Designing a Minibinder for an MmcQ/YjbR Family Protein

The target is an MmcQ/YjbR family DNA-binding protein from Bacteroidota.

Target sequence: MNIEEFREYCLSIKGSEEQFSLQTKKILVFKVVSKVFAYLLIEPEDSIFKAYLKCDPERSVELRESYHGINPDKFVTLMWNWITLESDVPDELIKELIQHSADEVIKKLPKKKQEEYRLL

Starting binder sequence: SEVERLEREIEEVAEEYRRIVEEGEGEESDFVHESLVALIQFLKEYRSIVSSGNVDEEKLREVRDKIESGLREAREALQ

Computed backbone of the complex, before any changes:
């Protein structure tokens, strides 16, 4: 999966919106109900395109052990993983992880917001 | 070294953010998280410039200023 395919799939998620990071135009940010569920590096220093997705901690450990293209971040929180695009990570898995990240963000919303999202 | 100082300051902000989120007294902040993601990329850029054979001092200063500004903004958001 290349960066354009990744971007298009993020935009296909119900209620998804994209914007540049407030900090830099080198990062695209994807949101549902105004909450971030994905980041995409579009101008990496090393020409290696990566995405950042939220996943539950137990599954994150399994994924990091199974794929070279899935790695933790040294600085940031437990539930987020770096996904190296055009790596050993299958396209169908990346699509599933994009949807999973959006689902994880939605389930943390107040229940009223979850119901509003369900009715979209 | 300045790289190590900048890295340490980013680590400190990230640790404080994790404590706030994990202890349940604060809510997740997309602004703080997005700032940290950007700061990490700026630190990588800074390292790349420092490690080059002919350091572009103007670009190095520009990247350092982005890191310092991002740190200031993230710290204020955590207060």
């Amino acid at each position: 999966m290349n960066i354009e395919e990744f971007r298009e799939y993020c935009l296909s998620i119900k209620g998804s919106e994209e914007q540049f990071s407030l900090q830099t135009k080198k990062i695209l940010v994807f949101k549902v109900v105004s909450k971030v569920f994905a980041y995409l590096l579009i101008e990496p220093e090393d020409s290696i395109f990566k995405a950042y997705l939220k996943c539950d901690p137990e599954r994150s450990v399994e994924l990091r052990e199974s794929y070279h293209g899935i790695n933790p971040d040294k600085f940031v929180t437990l539930m987020w993983n770096w996904i190296t695009l055009e790596s050993d990570v299958p396209d169908e898995l990346i699509k599933e992880l994009i949807q999973h990240s959006a689902d994880e963000v939605i389930k943390k919303l107040p229940k009223k917001k979850q119901e509003e999202y369900r009715l979209l | 070294s300045e790289v190590e100082r900048l890295e340490r300051e980013i680590e400190e902000v990230a640790e404080e953010y994790r404590r706030i989120v994990e202890e349940g007294e604060g809510e997740e902040s997309d602004f703080v998280h997005e700032s940290l993601v950007a700061l990490i990329q700026f630190l990588k850029e800074y390292r790349s410039i420092v490690s080059s054979g002919n350091v572009d001092e103007e670009k190095l200063r520009e990247v350092r200023d982005k890191i310092e500004s991002g740190l200031r903004e993230a710290r204020e958001a955590l207060q």

All structures and binding effects described here are computed predictions, not laboratory measurements.

1. The first round makes D30Y+H33N in helix 2 of the starting binder, our initial baseline. Asp30 forms a salt bridge with target Lys35 and a hydrogen bond to the backbone of target Val36, while His33 lies against the target's Tyr39, Tyr52, Val76 and Trp80. Modeling suggests that the pair greatly loosens binding. The variant cannot be placed reliably on the target, so its contacts are unknown. Giving up a charge pair and a well-packed ring together is a plausible cause.

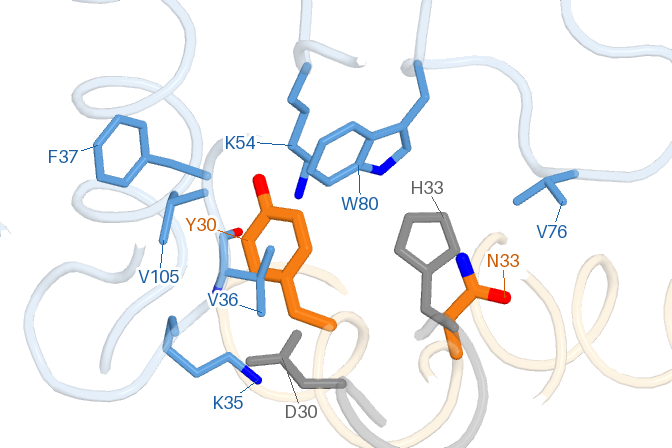
D30Y+H33N laid onto the earlier design's pose near target Lys35, Val36, Val76 and Trp80, with old side chains gray, new ones orange and target residues blue. Here and below, any dashes link polar atoms that lie close in one sampled model; the description keeps to bonds found in a majority of the models.

2. Next comes E7S+F42P. Glu7, in helix 1, pairs with target Lys74, and Phe42, in helix 2, rests on target Thr24. By the model's reckoning, this variant is a much weaker binder than the baseline. Neither new residue keeps a stable contact, and binder Glu11 also loses its hold on target Lys74 and Phe75. Proline lacks the backbone NH needed for helical hydrogen bonding, so it may disturb helix 2 as well as remove a packing surface.

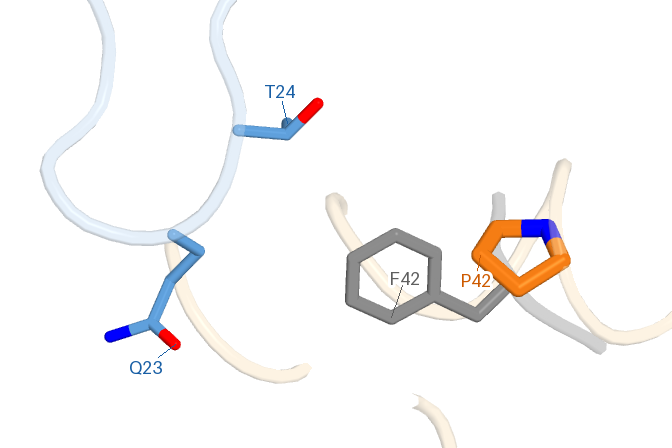
F42P beside target Gln23 and Thr24.

3. In R18K+D30T, the substitutions replace Arg18 of helix 1, which hydrogen-bonds to the backbone of target Phe75, and Asp30, the partner of target Lys35. The variant is expected to fall short of the baseline in binding. Lys18 only grazes target Thr77, and Thr30 merely brushes the region around target Lys35. Binder Glu34 gains a salt bridge to target Lys31, but this apparently cannot make up for the polar links lost.

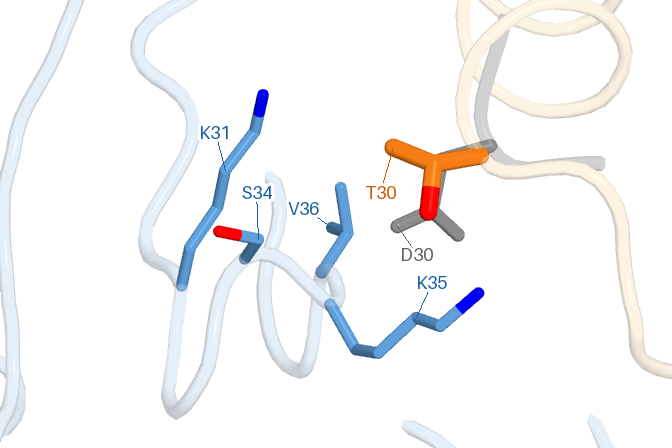
D30T among target Lys31, Ser34, Lys35 and Val36.

4. The substitutions I40M+F42V alter helix 2, where Ile40 packs against target Phe75 and Phe42 against target Thr24. The variant shows reduced predicted binding. Met40 retains the Phe75 contact, but Val42 hardly reaches Thr24, and binder Arg18 loses its backbone hydrogen bond. Valine's shorter reach and weaker preference for helices may both contribute.

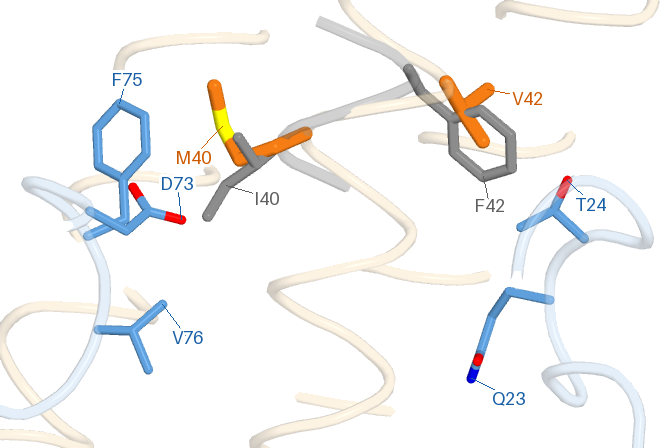
I40M+F42V with target Gln23, Thr24, Asp73, Phe75 and Val76.

5. The pair H33T+V37I changes residues one helical turn apart. Both His33 and Val37 touch target Tyr39 and Tyr52, with His33 also meeting target Val76 and Trp80, and Val37 meeting target Trp82. The pair is expected to raise affinity. Thr33 keeps Tyr39 and Trp80, while Ile37 spans target Ile27, Tyr39, Tyr52 and Val76. Binder Glu28 and the backbone of Asp30 gain hydrogen bonds to target Thr77 and Tyr39, respectively. A smaller residue beside a larger hydrophobic one probably fits this aromatic surface more closely. Both substitutions enter the baseline.

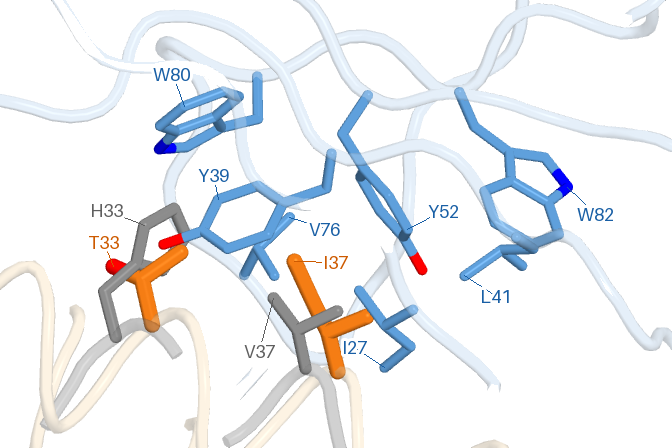
H33T+V37I against target Ile27, Tyr39, Tyr52, Val76, Trp80 and Trp82.

6. This round tests E28F+K44I. Glu28, in the loop between the helices, forms a salt bridge with target Lys54 and a hydrogen bond with target Thr77. Lys44, in helix 2, leans on target Glu45. The modeled complex suggests that the pair loosens binding. Ile44 packs against target Glu45 and Asp46, but Phe28 finds no lasting partner, and the binder's own Glu45 loses its salt bridge to target Lys26. Hydrophobic side chains seem a poor exchange at these charged sites.

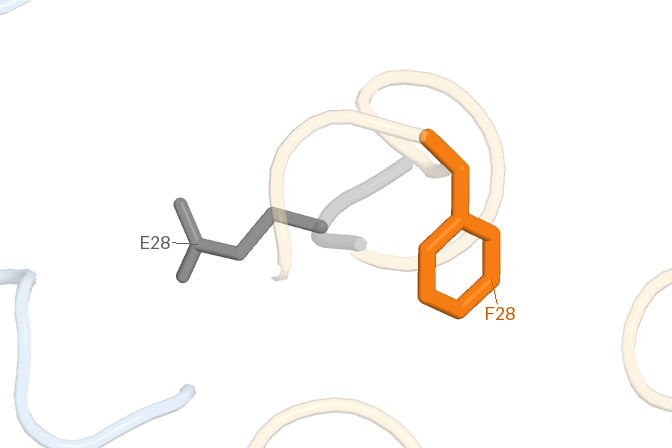
E28F, with the old binder laid onto the new pose and no target residue near enough to draw.

7. With A14S+T33Y, both helices change. Ala14 sits against target Phe75, and Thr33 against target Tyr39 and Trp80. The model rates the variant a weaker binder than the baseline. Yet Ser14 adds a hydrogen bond to the Phe75 backbone, and Tyr33 reaches target Val76 and hydrogen-bonds to target Asp73. Helix 1 does shed contacts with target Lys74 and Thr77, but the contacts do not clearly explain the result.

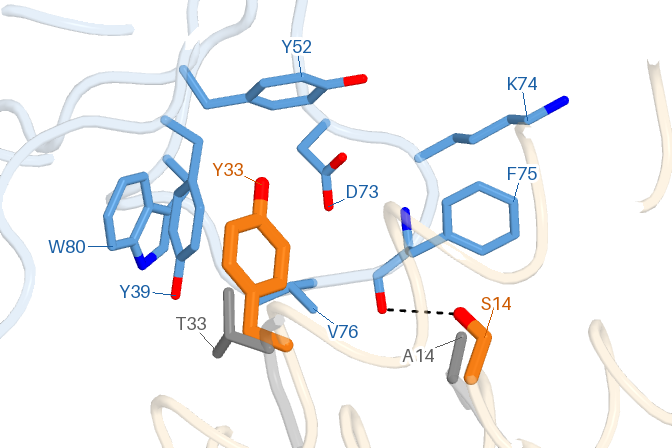
A14S+T33Y near target Tyr39, Asp73, Phe75, Val76 and Trp80.

8. The next pair, S35V+Q41E, lies in helix 2. Ser35 only skims target Gln23, and Gln41 packs against target Leu41. The variant is expected roughly to equal the baseline in binding. Val35 now packs on Gln23, while Glu41 keeps Leu41 and hydrogen-bonds to the backbone of target Glu45. Binder Lys44 gains a salt bridge to target Asp46, but binder Glu11 and Glu34 each give up some packing. Gains and losses may cancel, and the baseline stays unchanged.

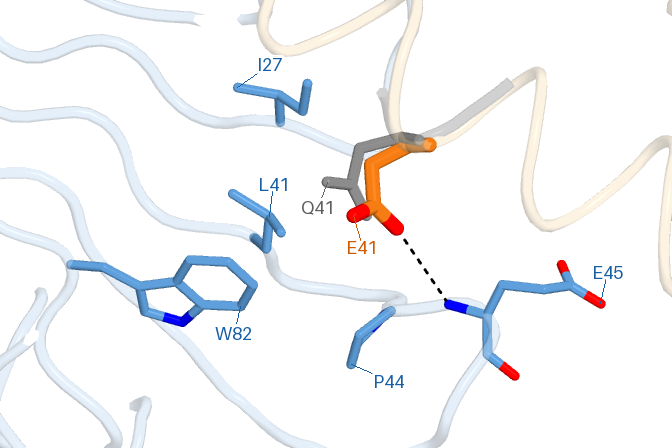
Q41E beside target Ile27, Leu41, Pro44, Glu45 and Trp82.

9. The substitutions A14L+F42Y enlarge Ala14, which touches target Phe75, and add a hydroxyl to Phe42, which touches target Thr24. Predicted binding is reduced. Leu14 spreads across target Lys74, Phe75 and Val76, and Tyr42 keeps Thr24 while hydrogen-bonding to the backbone of target Gln23. Binder Glu11 stops packing on Lys74, but otherwise the contacts offer little explanation. As in round 7, a larger residue at position 14 accompanies the decline, hinting that space there is limited.

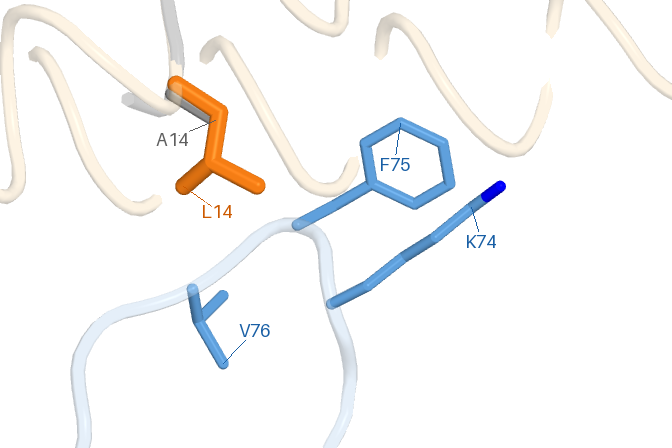
A14L against target Lys74, Phe75 and Val76.

10. In E11D+A38W, one side chain shrinks and another grows. Glu11 of helix 1 pairs with target Lys74 and packs against it and Phe75, while Ala38 of helix 2 sits on target Gln23. The pair is expected to lower affinity sharply. Asp11 keeps the salt bridge but loses the packing. Trp38 covers target Gln23 and Thr24, and binder Phe42 no longer rests on Thr24. The bulky indole may be crowding a spot that alanine already fits.

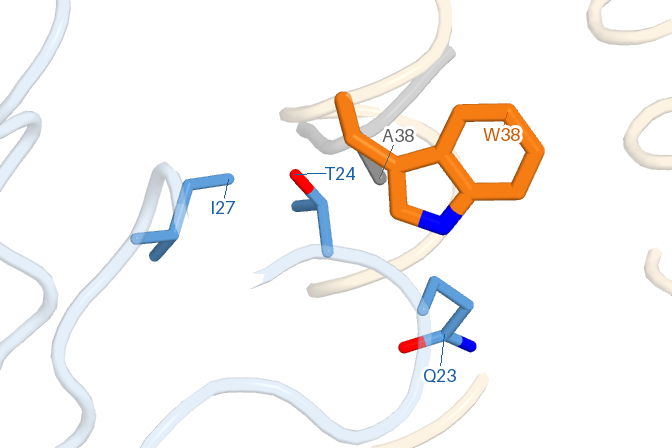
A38W near target Gln23, Thr24 and Ile27.

11. The pair E34V+L36Y returns to the middle of helix 2. Glu34 hydrogen-bonds to target Ser21 and the Leu22 backbone and packs against target Gln23 and Tyr39, whereas Leu36 scarcely meets target Phe75. The modeled complex suggests tighter binding. Val34 touches only Tyr39, while Tyr36 packs against target Asp73 and Val76 and hydrogen-bonds to Asp73. Binder Tyr17 and Val21 settle onto target Leu78, although Glu11 loses its salt bridge to target Lys74. Removing a partly buried charge and putting an underused position to work could both help. Both substitutions join the baseline.

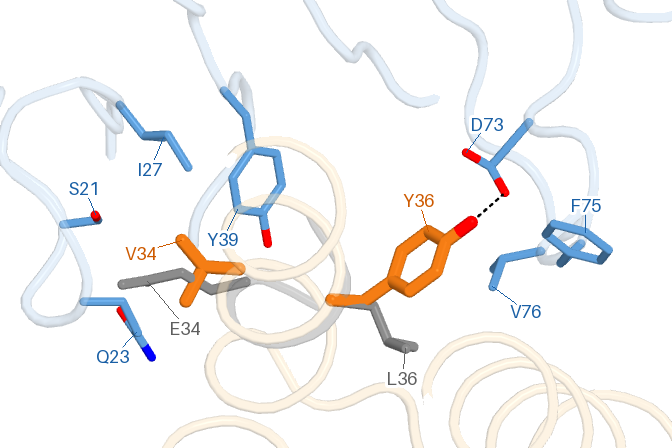
E34V+L36Y with target Ser21, Gln23, Tyr39, Asp73, Phe75 and Val76.

12. This round makes Y36F+K44Q, removing the hydroxyl that links Tyr36 to target Asp73 and the charge of Lys44, which lies against target Glu45. By the model's reckoning, the variant is a weaker binder. Gln44 preserves the Glu45 contact, but Phe36 only brushes target Val76, and binder Tyr17 leaves target Leu78. Binder Glu11 regains its salt bridge, which proves insufficient. The hydroxyl may hold the ring in place, though the lost lysine charge could also matter.

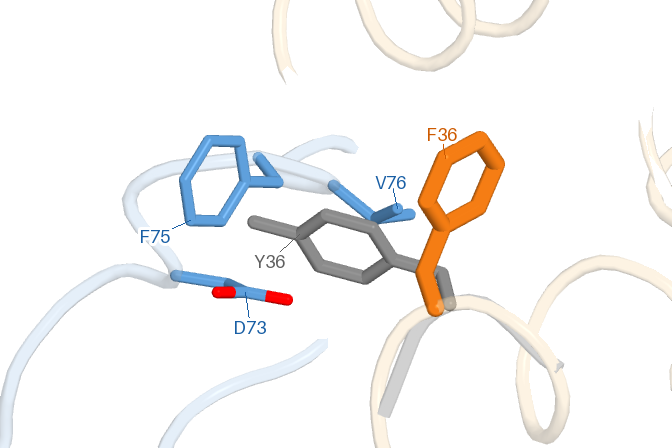
Y36F near target Asp73, Phe75 and Val76.

13. The substitutions E11Q+A14D move a negative charge along helix 1. Glu11 packs on target Phe75, and Ala14 now lightly touches target Phe75 and Val76. The variant is expected to fall far short of the baseline in binding. Both new residues contact Phe75, and Asp14 hydrogen-bonds to the Val76 backbone, but binder Tyr17 and Val21 lose target Leu78. A carboxylate is probably costly to bury against this hydrophobic loop, and aspartate supports a helix less well than alanine.

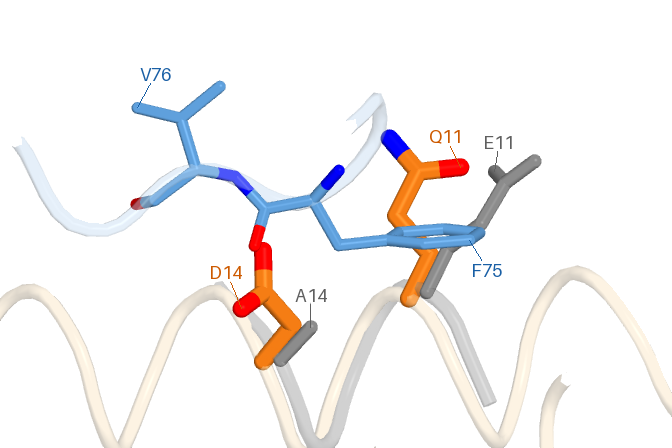
E11Q+A14D beside target Phe75 and Val76.

14. In E28Y+E45K, two binder acids are replaced. Loop residue Glu28 pairs with target Lys54 and now hydrogen-bonds to target Trp80. Glu45 of helix 2 pairs with target Lys26 but also lies near the target's own Glu45. The variant shows weaker computed binding. Tyr28 packs on Trp80 and hydrogen-bonds to target Tyr39, while Lys45 faces the like charge of Lys26. New salt bridges from binder Glu11 and Lys44 apparently do not offset the original ones, and helix 1 again releases target Leu78.

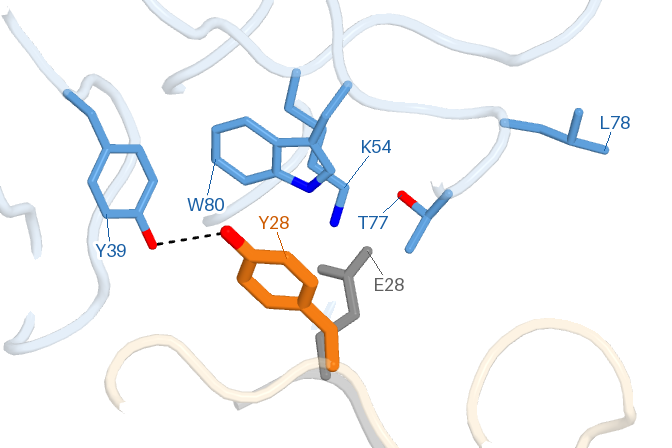
E28Y among target Tyr39, Lys54, Thr77, Leu78 and Trp80.

15. The pair T33S+I37K alters the center of helix 2, where both residues pack against target Tyr39 and Tyr52, and Ile37 also meets target Ile27 and Trp82. It is expected to lower affinity greatly. Ser33 hardly contacts Tyr39, and Lys37 keeps only Tyr52 while forming a salt bridge with target Asp73. The binder shifts, losing its contacts with target Leu78 and the bond from Glu28 to target Trp80. A charge pair seems a poor replacement for hydrophobic packing here.

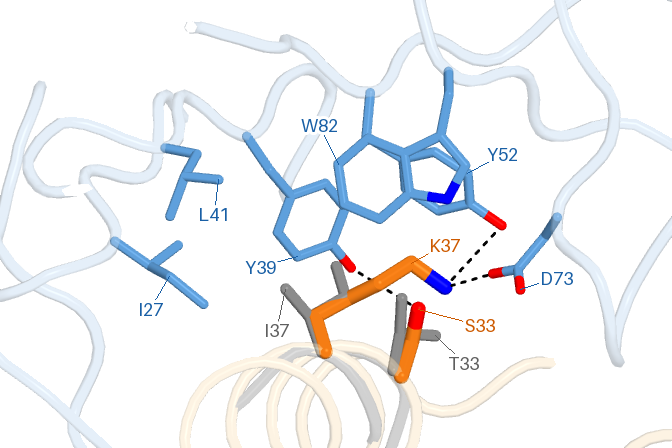
T33S+I37K with target Ile27, Tyr39, Tyr52, Asp73 and Trp82.

16. This round combines V34H+Y36F. Val34 rests on target Tyr39, and Tyr36 engages target Asp73 and Val76. The modeled complex suggests much looser binding. His34 hydrogen-bonds to target Ser21 and touches target Gln23 and Tyr39, much as glutamate did, while Phe36 turns to target Phe75. Helix 1 trades target Leu78 for contacts with Lys74 and Phe75, and binder Thr33 loses target Tyr52. The drop exceeds that of round 12, which shares Y36F, suggesting that a larger polar residue at position 34 adds to the cost.

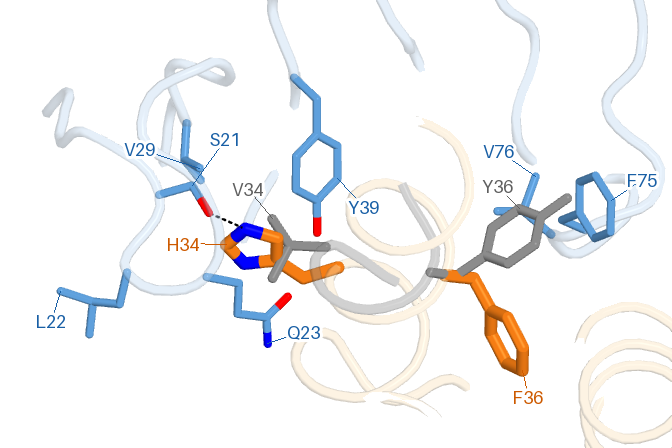
V34H+Y36F near target Ser21, Gln23, Tyr39, Phe75 and Val76.

The best design is the baseline from round 11, H33T+E34V+L36Y+V37I. It is predicted to bind better than the starting design, and its interface is modeled with confidence.

Final binder sequence: SEVERLEREIEEVAEEYRRIVEEGEGEESDFVTVSYIALIQFLKEYRSIVSSGNVDEEKLREVRDKIESGLREAREALQ

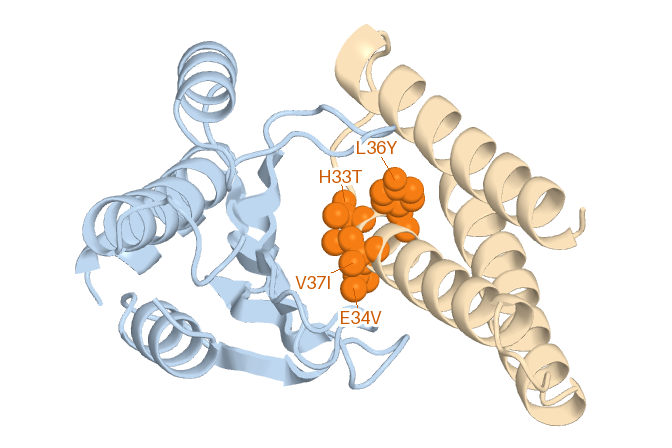
The final complex, with the target pale blue, the binder pale orange and the side chains that differ from the start as orange spheres.

Because every round changes two residues, preferences at single positions remain inferences. The predictions favor compact, uncharged, branched side chains on helix 2 against the target's aromatic strands: Thr33, Val34 and Ile37 over target Tyr39, with Tyr52, Ile27 and Trp82 completing the patch. Position 36 appears to need a ring that can donate a hydrogen bond to target Asp73, as tyrosine does. Around this center, the predictions favor acids at binder positions 28, 30 and 45, facing target Lys54, Lys35 and Lys26. They also favor alanine at positions 14 and 38, phenylalanine at 42, and Tyr17 and Val21 packed on target Leu78. Binder positions 35 and 41 seem more tolerant, and the salt bridge to target Lys74 seems dispensable.

The predictions argue against charge at positions 14 and 37, bulk at 14, 33, 34 and 38, proline within helix 2, and aromatic replacements for the acids at 28 and 30. An added contact is not enough by itself, since several variants gain hydrogen bonds or salt bridges and are still predicted to bind less well.